# Antibody swaps against a helix-turn-helix protein

The target is a helix-turn-helix protein from Aminobacter sp. MSH1.

Target sequence: MITPEQCRAARALVDLSREELANLSGTAHRTIVDFERAARQPRAATLDALRRALEQAGVIFLADGEQIAGGAGVRMTVGNLPCT

Starting antibody Fv, numbered sequentially along each chain: VH: DVQLQESGPSLVKPSQTLSLTCSVTGDSVSSTQWSWIRKFPGNRLEYMGYVNAFGGTGYNPSLKSRISITRDTSKNQYYLDLNSVTTEDTATYYCANRFFTYWGQGTLVTVSA VL: DIVLTQSPATLSVTPGNSVSLSCRASQSLGWNLHWYQQKSHESPRLLIKYALLRMSGIPSRFRGRGRGTRFRLSINSVETEDFGMYFCQQRLVLPVTFGGGTKLEIK

Here is the predicted structure of the unmutated complex.
């Protein structure tokens, strides 16, 4: 499931406002606002709709350590820093 | 308010290098990706390539090794060099930002002996 | 390279009538199809991004639709300032490519 931070980063990569993402995903604008502010966790179906809309706009979401060729982007380090 | 302005010669001889400048105001050349696009006689548009916020580049394979896009962050400018031009490179050249929301006015470059 | 095929090449219309412009992609783009207007002696102007999203300042008579390989731009009640070239563009796969354009002209 995508996180609030991933949603904000993905929108920046493809130049979508929260309102524009709402239009593409069929999700209420307030739901996206609350999600990105970590005020409320949407239902899984809503998170899937947001993810699919961002993927259809051209975003590649990566699992931990996953290597997929693509354009310029950013990712978090694997797991927690530092474990030792 | 972002503005882009192309500048450079309007006439270039075959086999020479076409060199253009895009001057950016209202944003930093180091803040995002910037592109060059050209329009041929007959209204065909061709994406030429980009320089990103870190100076990395990507080019249309159709231009192979003839193209170079560079930047000067202190002047807030980025540049197009197209080597070994022919009359087929006659076009109007545009600069644009990453999402193509701002374009320069365009500059016609004619390649002619 | 992804090929975008626009049709018709030329569309003649009397102001006040409505038109629909087509763009077909050689492979699926999802939403990644964008529409531009270019009038004589002007730079291209982004009208619609991601197939559906009208840019700020674009009149509501412009509407985009489609997903995947088939896209359309509708102009309801064409006005005299609407005449010019219209291009579709994809940015999903490098290189960025444009359609061949549709010329909208007065009948």
């Amino acid at each position: 499931m995508i996180t609030p931070e991933q949603c904000r980063a993905a929108r920046a990569l493809v130049d979508l406002s929260r309102e524009e993402l709402a239009n593409l995903s069929g999700t209420a604008h307030r739901t996206i606002v609350d999600f990105e502010r970590a005020a409320r966790q949407p239902r899984a179906a809503t998170l899937d709709a947001l993810r699919r809309a961002l993927e259809q706009a051209g975003v590649i979401f990566l699992a931990d350590g996953e290597q997929i060729a693509g354009g310029a982007g950013v990712r978090m380090t694997v797991g927690n820093l530092p474990c030792t | 308010d972002v503005q882009l302005q192309e500048s450079g010669p309007s006439l270039v001889k075959p086999s020479q290098t076409l060199s253009l400048t895009c001057s950016v105001t209202g944003d930093s050349v180091s803040s995002t990706q910037w592109s060059w696009i050209r329009k041929f006689p007959g209204n065909r548009l061709e994406y030429m390539g980009y320089v990103n916020a870190f100076g990395g580049t990507g080019y249309n394979p159709s231009l192979k090794s003839r193209i170079s896009i560079t930047r000067d962050t202190s002047k807030n400018q980025y540049y197009l060099d197209l080597n070994s031009v022919t009359t087929e490179d006659t076009a109007t050249y545009y600069c644009a930002n990453r999402f193509f929301t701002y374009w320069g006015q365009g500059t016609l470059v004619t390649v002619s002996a | 390279d992804i090929v975008l095929t626009q049709s018709p090449a030329t569309l003649s219309v009397t102001p006040g009538n409505s038109v629909s412009l087509s763009c077909r992609a050689s492979q699926s783009l999802g939403w990644n199809l964008h529409w531009y207007q270019q009038k004589s002696h002007e730079s291209p102007r982004l009208l619609i991004k991601y197939a559906l999203l009208r840019m700020s300042g674009i009149p509501s008579r412009f509407r985009g639709r489609g997903r995947g390989t088939r896209f359309r731009l509708s102009i309801n009640s064409v006005e005299t300032e609407d005449f010019g070239m219209y291009f579709c563009q994809q940015r999903l796969v490098l290189p960025v490519t444009f359609g061949g354009g549709t010329k909208l002209e007065i009948k």

All structures and binding outcomes here are computer predictions, not measurements.

## 1. Light Y50I

What happens when Y50I replaces an aromatic ring in light CDR2 with a branched hydrocarbon?

Prediction: The variant ranks about the same, so the starting design remains the template, the best design so far. Light Tyr50 hydrogen-bonds to the backbone of target Val14 and rests against Val14, Leu16 and Ala57. Isoleucine keeps only the Ala57 contact, while light Trp31 gains one with target Ala53, which may offset the loss.

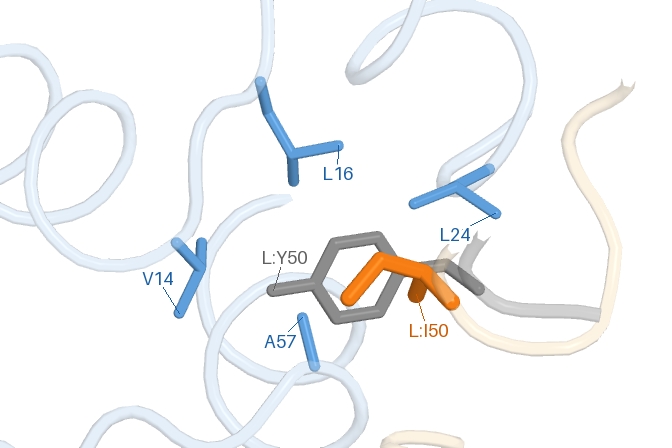
Light Y50I, with the old side chain gray, the new one orange, and target Val14, Leu16, Leu24 and Ala57 blue. Only one of the repeated predictions is pictured each time, with dashes for its possible hydrogen bonds; the text follows the consensus of the predictions, so the two can differ.

## 2. Light N32G

How does the design respond when N32G removes a side chain from light CDR1?

Prediction: It is predicted to bind better, and the swap joins the template. Light Asn32 forms a hydrogen bond with the backbone of target Ala57, whereas glycine only grazes target Gln56. Losing a bond does not explain a gain, but the extra room may let neighboring residues settle against the target.

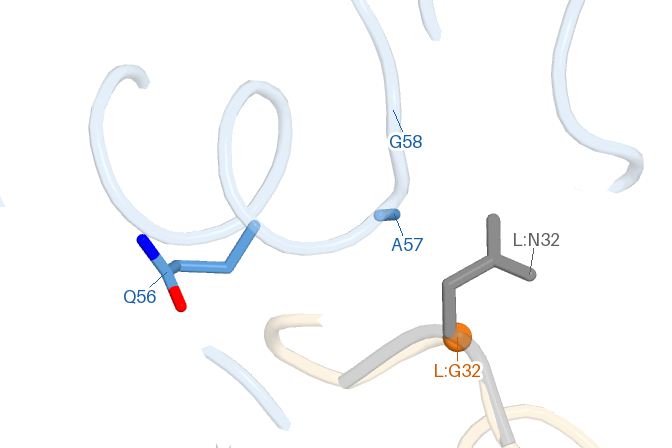
Light N32G beside target Gln56, Ala57 and Gly58.

## 3. Heavy S31G

What does trimming serine to glycine with S31G do in heavy CDR1?

Prediction: The ranking hardly moves, and the template keeps serine. Neither residue is in sustained contact with the target, so the hydroxyl appears to contribute little.

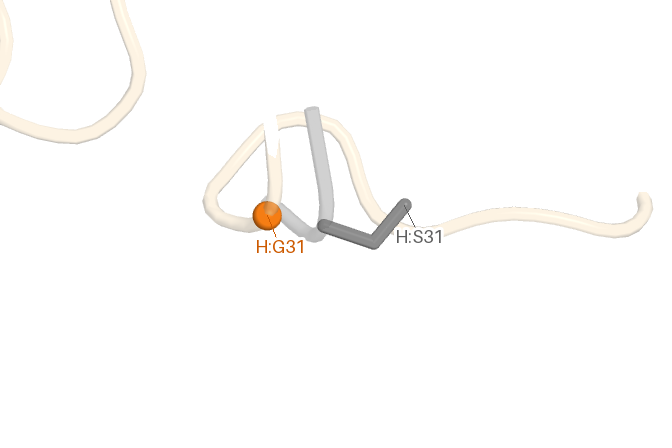
Heavy S31G, with no target residue near enough to show.

## 4. Heavy Q33R

Does it matter if Q33R puts a positive charge in heavy CDR1?

Prediction: The calculation has no clear preference, and the template stands. Arginine is longer than glutamine, but it too finds no lasting partner on the target.

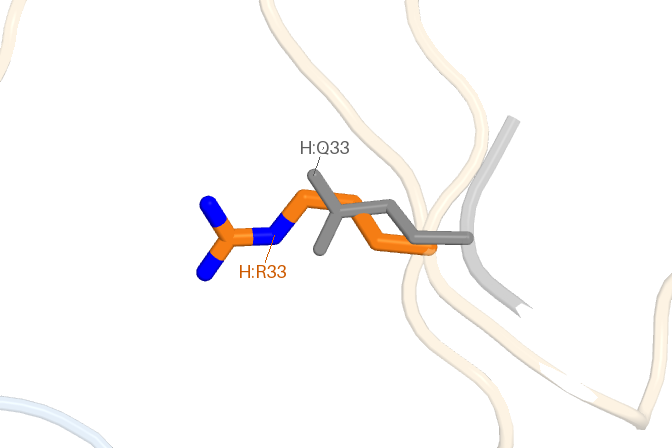
Heavy Q33R, with no target residue within drawing range.

## 5. Light G30S

What follows when G30S adds a small polar side chain to light CDR1?

Prediction: This variant ranks far worse and is dropped. Light Gly30 only brushes target Gln56. Serine presses against it, and light Trp31 and Arg67 each gain a hydrogen bond to the same residue. These added contacts do not account for the decline. The loop may need a backbone shape that glycine adopts more easily.

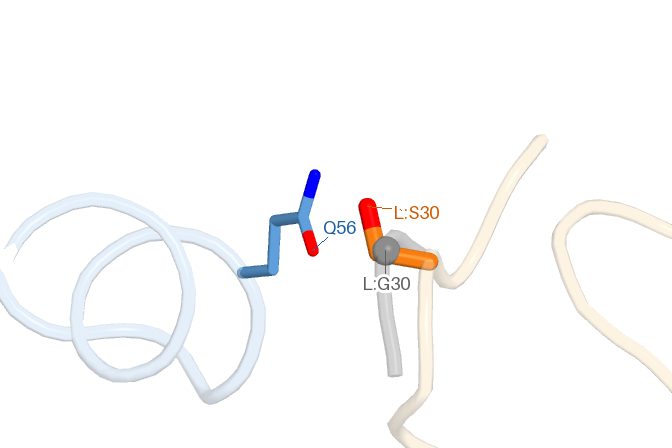
Light G30S next to target Gln56.

## 6. Light L53D

How does an acid fare in place of leucine in light CDR2, through L53D?

Prediction: The swap is expected to hurt, so leucine stays. Light Leu53 lies against Glu20, Asn23 and Leu24 on a target helix. Aspartate still meets Glu20 and Leu24 and hydrogen-bonds to Asn23. Light Trp31, Lys49 and Tyr50 also gain packing with target Ala53, Glu20 and Leu24, respectively. Placing a negative charge near target Glu20, with less nonpolar cover for Leu24, probably outweighs those gains.

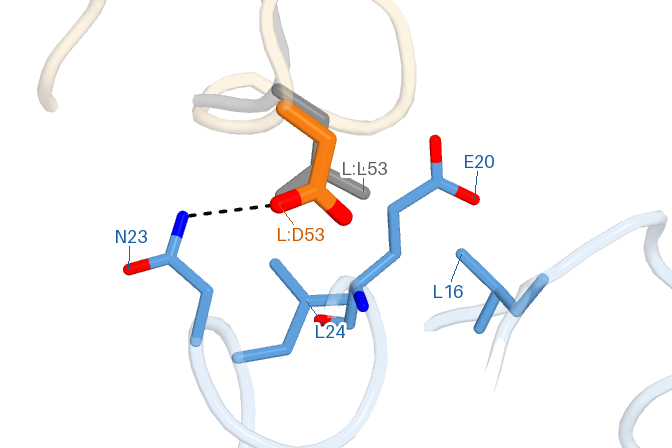
Light L53D with target Leu16, Glu20, Asn23 and Leu24.

## 7. Light Y50V

What if Y50V exchanges the light CDR2 tyrosine for a small hydrophobic residue?

Prediction: Valine is disfavored by the calculation, and tyrosine remains. The hydrogen bond to target Val14 disappears, and close packing gives way to glancing contact with target Leu16, Leu24 and Ala57. Light Trp31 picks up target Ala53 and light Leu92 picks up target Gly58, but valine seems too short to fill the space the ring leaves.

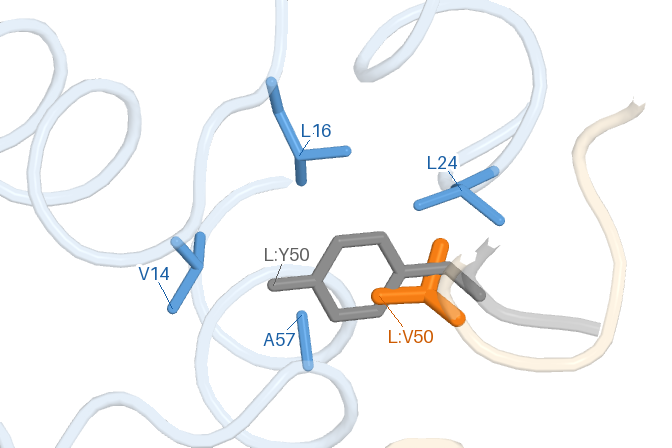
Light Y50V among target Val14, Leu16, Leu24 and Ala57.

## 8. Light L52I

What comes of L52I, which moves a side-chain branch closer to the backbone in light CDR2?

Prediction: The variant ranks better and becomes the template, now carrying light N32G and L52I. Both leucine and isoleucine sit against target Leu24, so the contacts alone do not separate them. The more restricted isoleucine may fit this nonpolar spot more neatly.

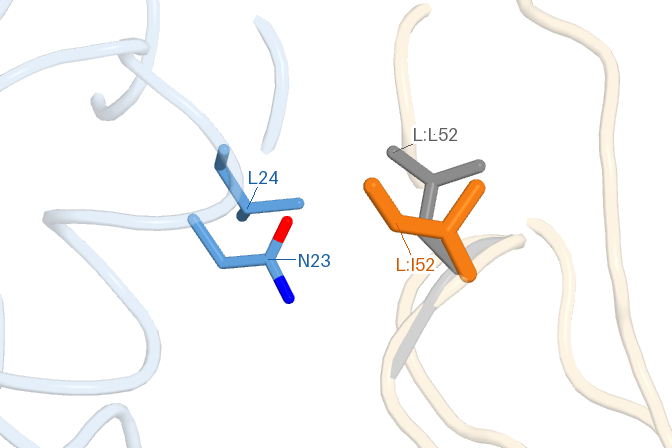
Light L52I alongside target Asn23 and Leu24.

## 9. Light G32T

How is the design affected when G32T introduces threonine into light CDR1?

Prediction: It is predicted to bind far worse, and glycine is retained. Light Gly32 skims target Gln56, while threonine skims Gln56, Ala57 and Gly58 without engaging any firmly. Since glycine also outranks asparagine, this position seems to need free space or backbone flexibility more than a polar group.

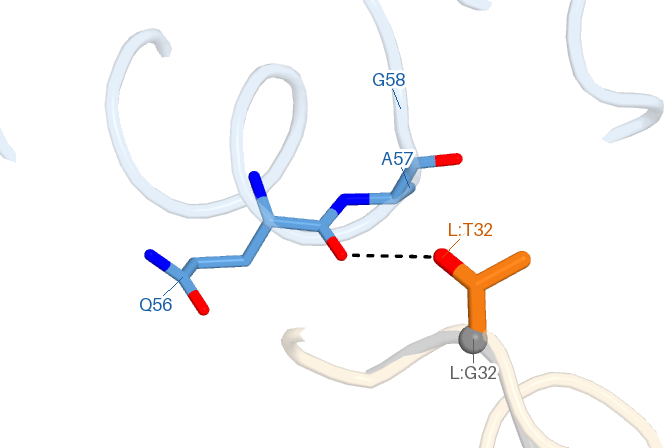
Light G32T near target Gln56, Ala57 and Gly58.

## 10. Heavy S31G

What does S31G in heavy CDR1 do on the current template?

Prediction: Once again the result is about level, and the swap is not kept. As before, neither serine nor glycine holds a contact with the target.

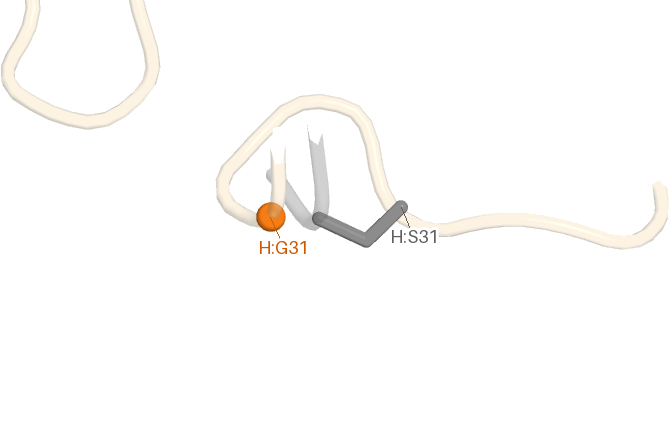
Heavy S31G, too far from the target for any of its residues to appear.

## 11. Heavy F54G

What is the effect of F54G, which strips an aromatic side chain from heavy CDR2?

Prediction: The swap is expected to help, and it enters the template. Neither heavy Phe54 nor its replacement touches the target consistently, so contacts leave the gain unexplained. An indirect effect on loop shape is possible.

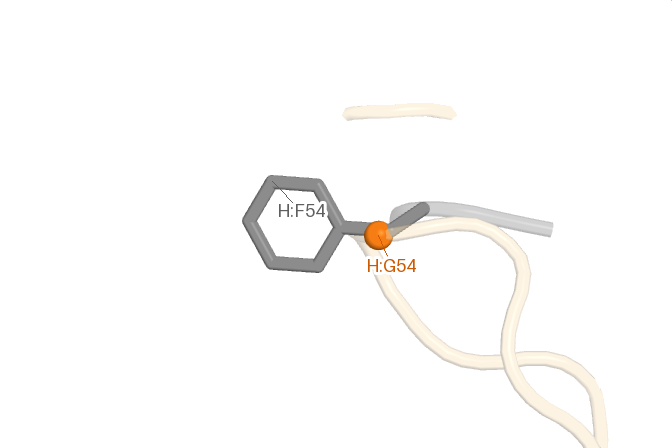
Heavy F54G, with no target residue close enough to include.

## 12. Light G30S

With heavy Gly54 in place, how does G30S in light CDR1 perform?

Prediction: The calculation strongly disfavors it again, leaving the template unchanged. Serine turns glycine's faint touch on target Gln56 into close packing, this time without new bonds elsewhere. A large penalty on two templates suggests a local need for glycine.

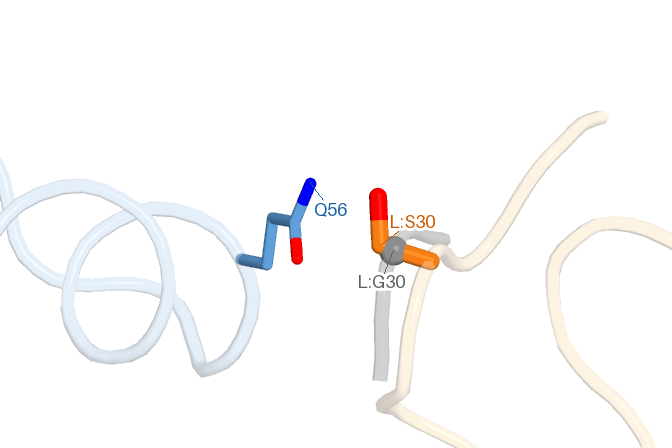
Light G30S shown with target Gln56.

## 13. Light Y50E

What happens when Y50E puts a carboxylate where the light CDR2 ring sits?

Prediction: Glutamate ranks far worse and is set aside. It contacts target Leu24 and Ala57 but loses tyrosine's packing with target Val14 and Leu16, along with the backbone hydrogen bond. Burying a charge among nonpolar residues is likely costly, which would fit the milder outcomes of isoleucine and valine.

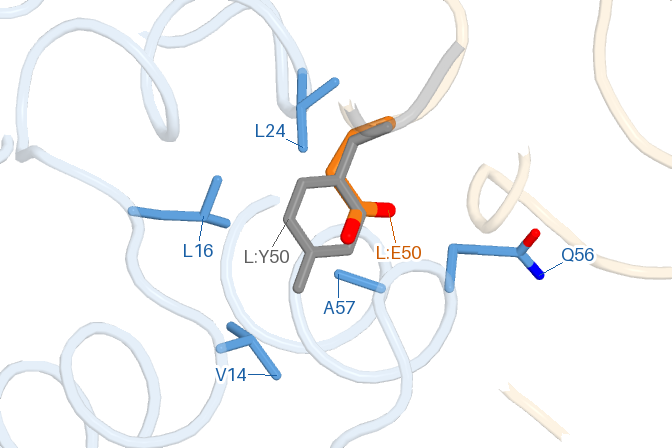
Light Y50E amid target Val14, Leu16, Leu24, Gln56 and Ala57.

## 14. Light I52Y

How does an aromatic ring, brought in by I52Y, compare with isoleucine in light CDR2?

Prediction: This swap is expected to hurt greatly, so isoleucine stays. Tyrosine meets target Leu24 just as isoleucine does and gains no other partner. The contacts do not reveal the cause, though the ring may be too bulky here.

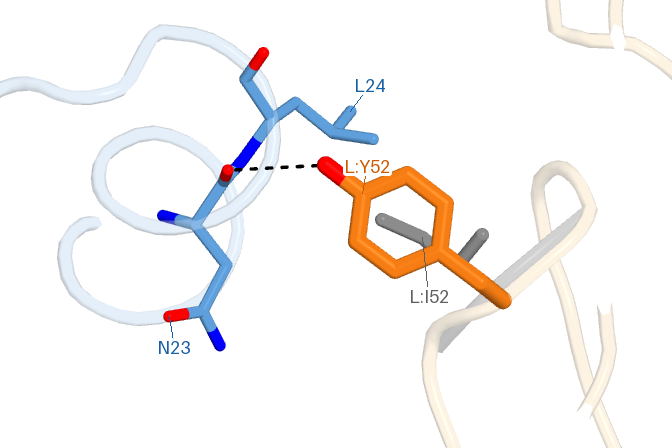
Light I52Y beside target Asn23 and Leu24.

## 15. Light I52V

What if I52V shortens that same light CDR2 side chain by one carbon?

Prediction: The two rank about equally, and the template keeps isoleucine. Firm contact with target Leu24 becomes a slight brush with Asn23 and Leu24. Valine shares isoleucine's branch at the beta carbon, so compact shape may matter more than reach.

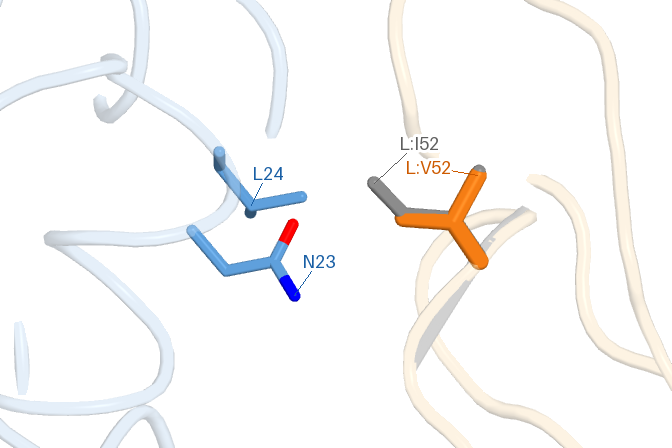
Light I52V next to target Asn23 and Leu24.

## Which design ranks best overall?

The design from variant 11, combining light N32G, light L52I and heavy F54G, ranks far better than the start, and its interface is predicted with confidence.

Final sequence: VH: DVQLQESGPSLVKPSQTLSLTCSVTGDSVSSTQWSWIRKFPGNRLEYMGYVNAGGGTGYNPSLKSRISITRDTSKNQYYLDLNSVTTEDTATYYCANRFFTYWGQGTLVTVSA VL: DIVLTQSPATLSVTPGNSVSLSCRASQSLGWGLHWYQQKSHESPRLLIKYAILRMSGIPSRFRGRGRGTRFRLSINSVETEDFGMYFCQQRLVLPVTFGGGTKLEIK

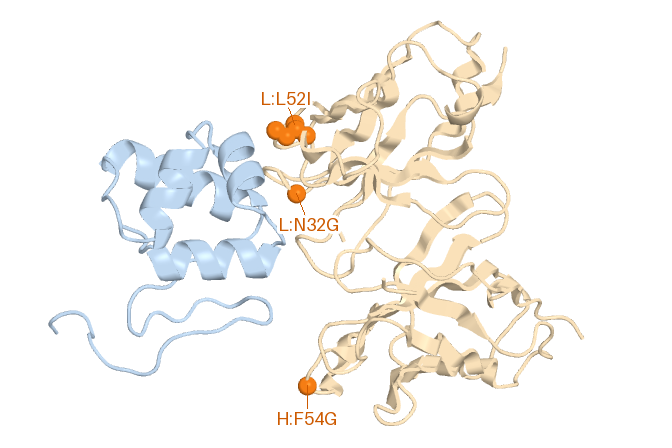
The whole final complex, with the target pale blue, the binder pale orange and side chains that differ from the start as orange spheres.

## What does this target want from a binder?

The predictions favor an interface carried mostly by the light chain. Light Trp31 lies against target Leu24 and Gln56 and shares a backbone-to-backbone hydrogen bond with Gln56. Light Lys49, a framework residue, forms salt bridges with target Asp15 and Glu20 and bonds to the Asp15 backbone. Heavy Phe99 covers target Val14 and Asp15, and heavy Arg98 hydrogen-bonds to the backbone of target Leu13. These aromatic and basic side chains look well matched to their partners, although no variant tests them.

In light CDR2, the calculation favors largely nonpolar residues of suitable size. Tyrosine suits position 50, with isoleucine level on the starting template. Position 52 prefers compact, beta-branched isoleucine or valine, and position 53 prefers leucine to aspartate. Glycine is favored at light 30 and 32, next to target Gln56, and for less clear reasons at heavy 54.

The predictions argue against acids at light 50 or 53, a residue as small as valine at light 50, a bulky ring at light 52, and added side chains at light 30 or 32, even when they bring extra contacts.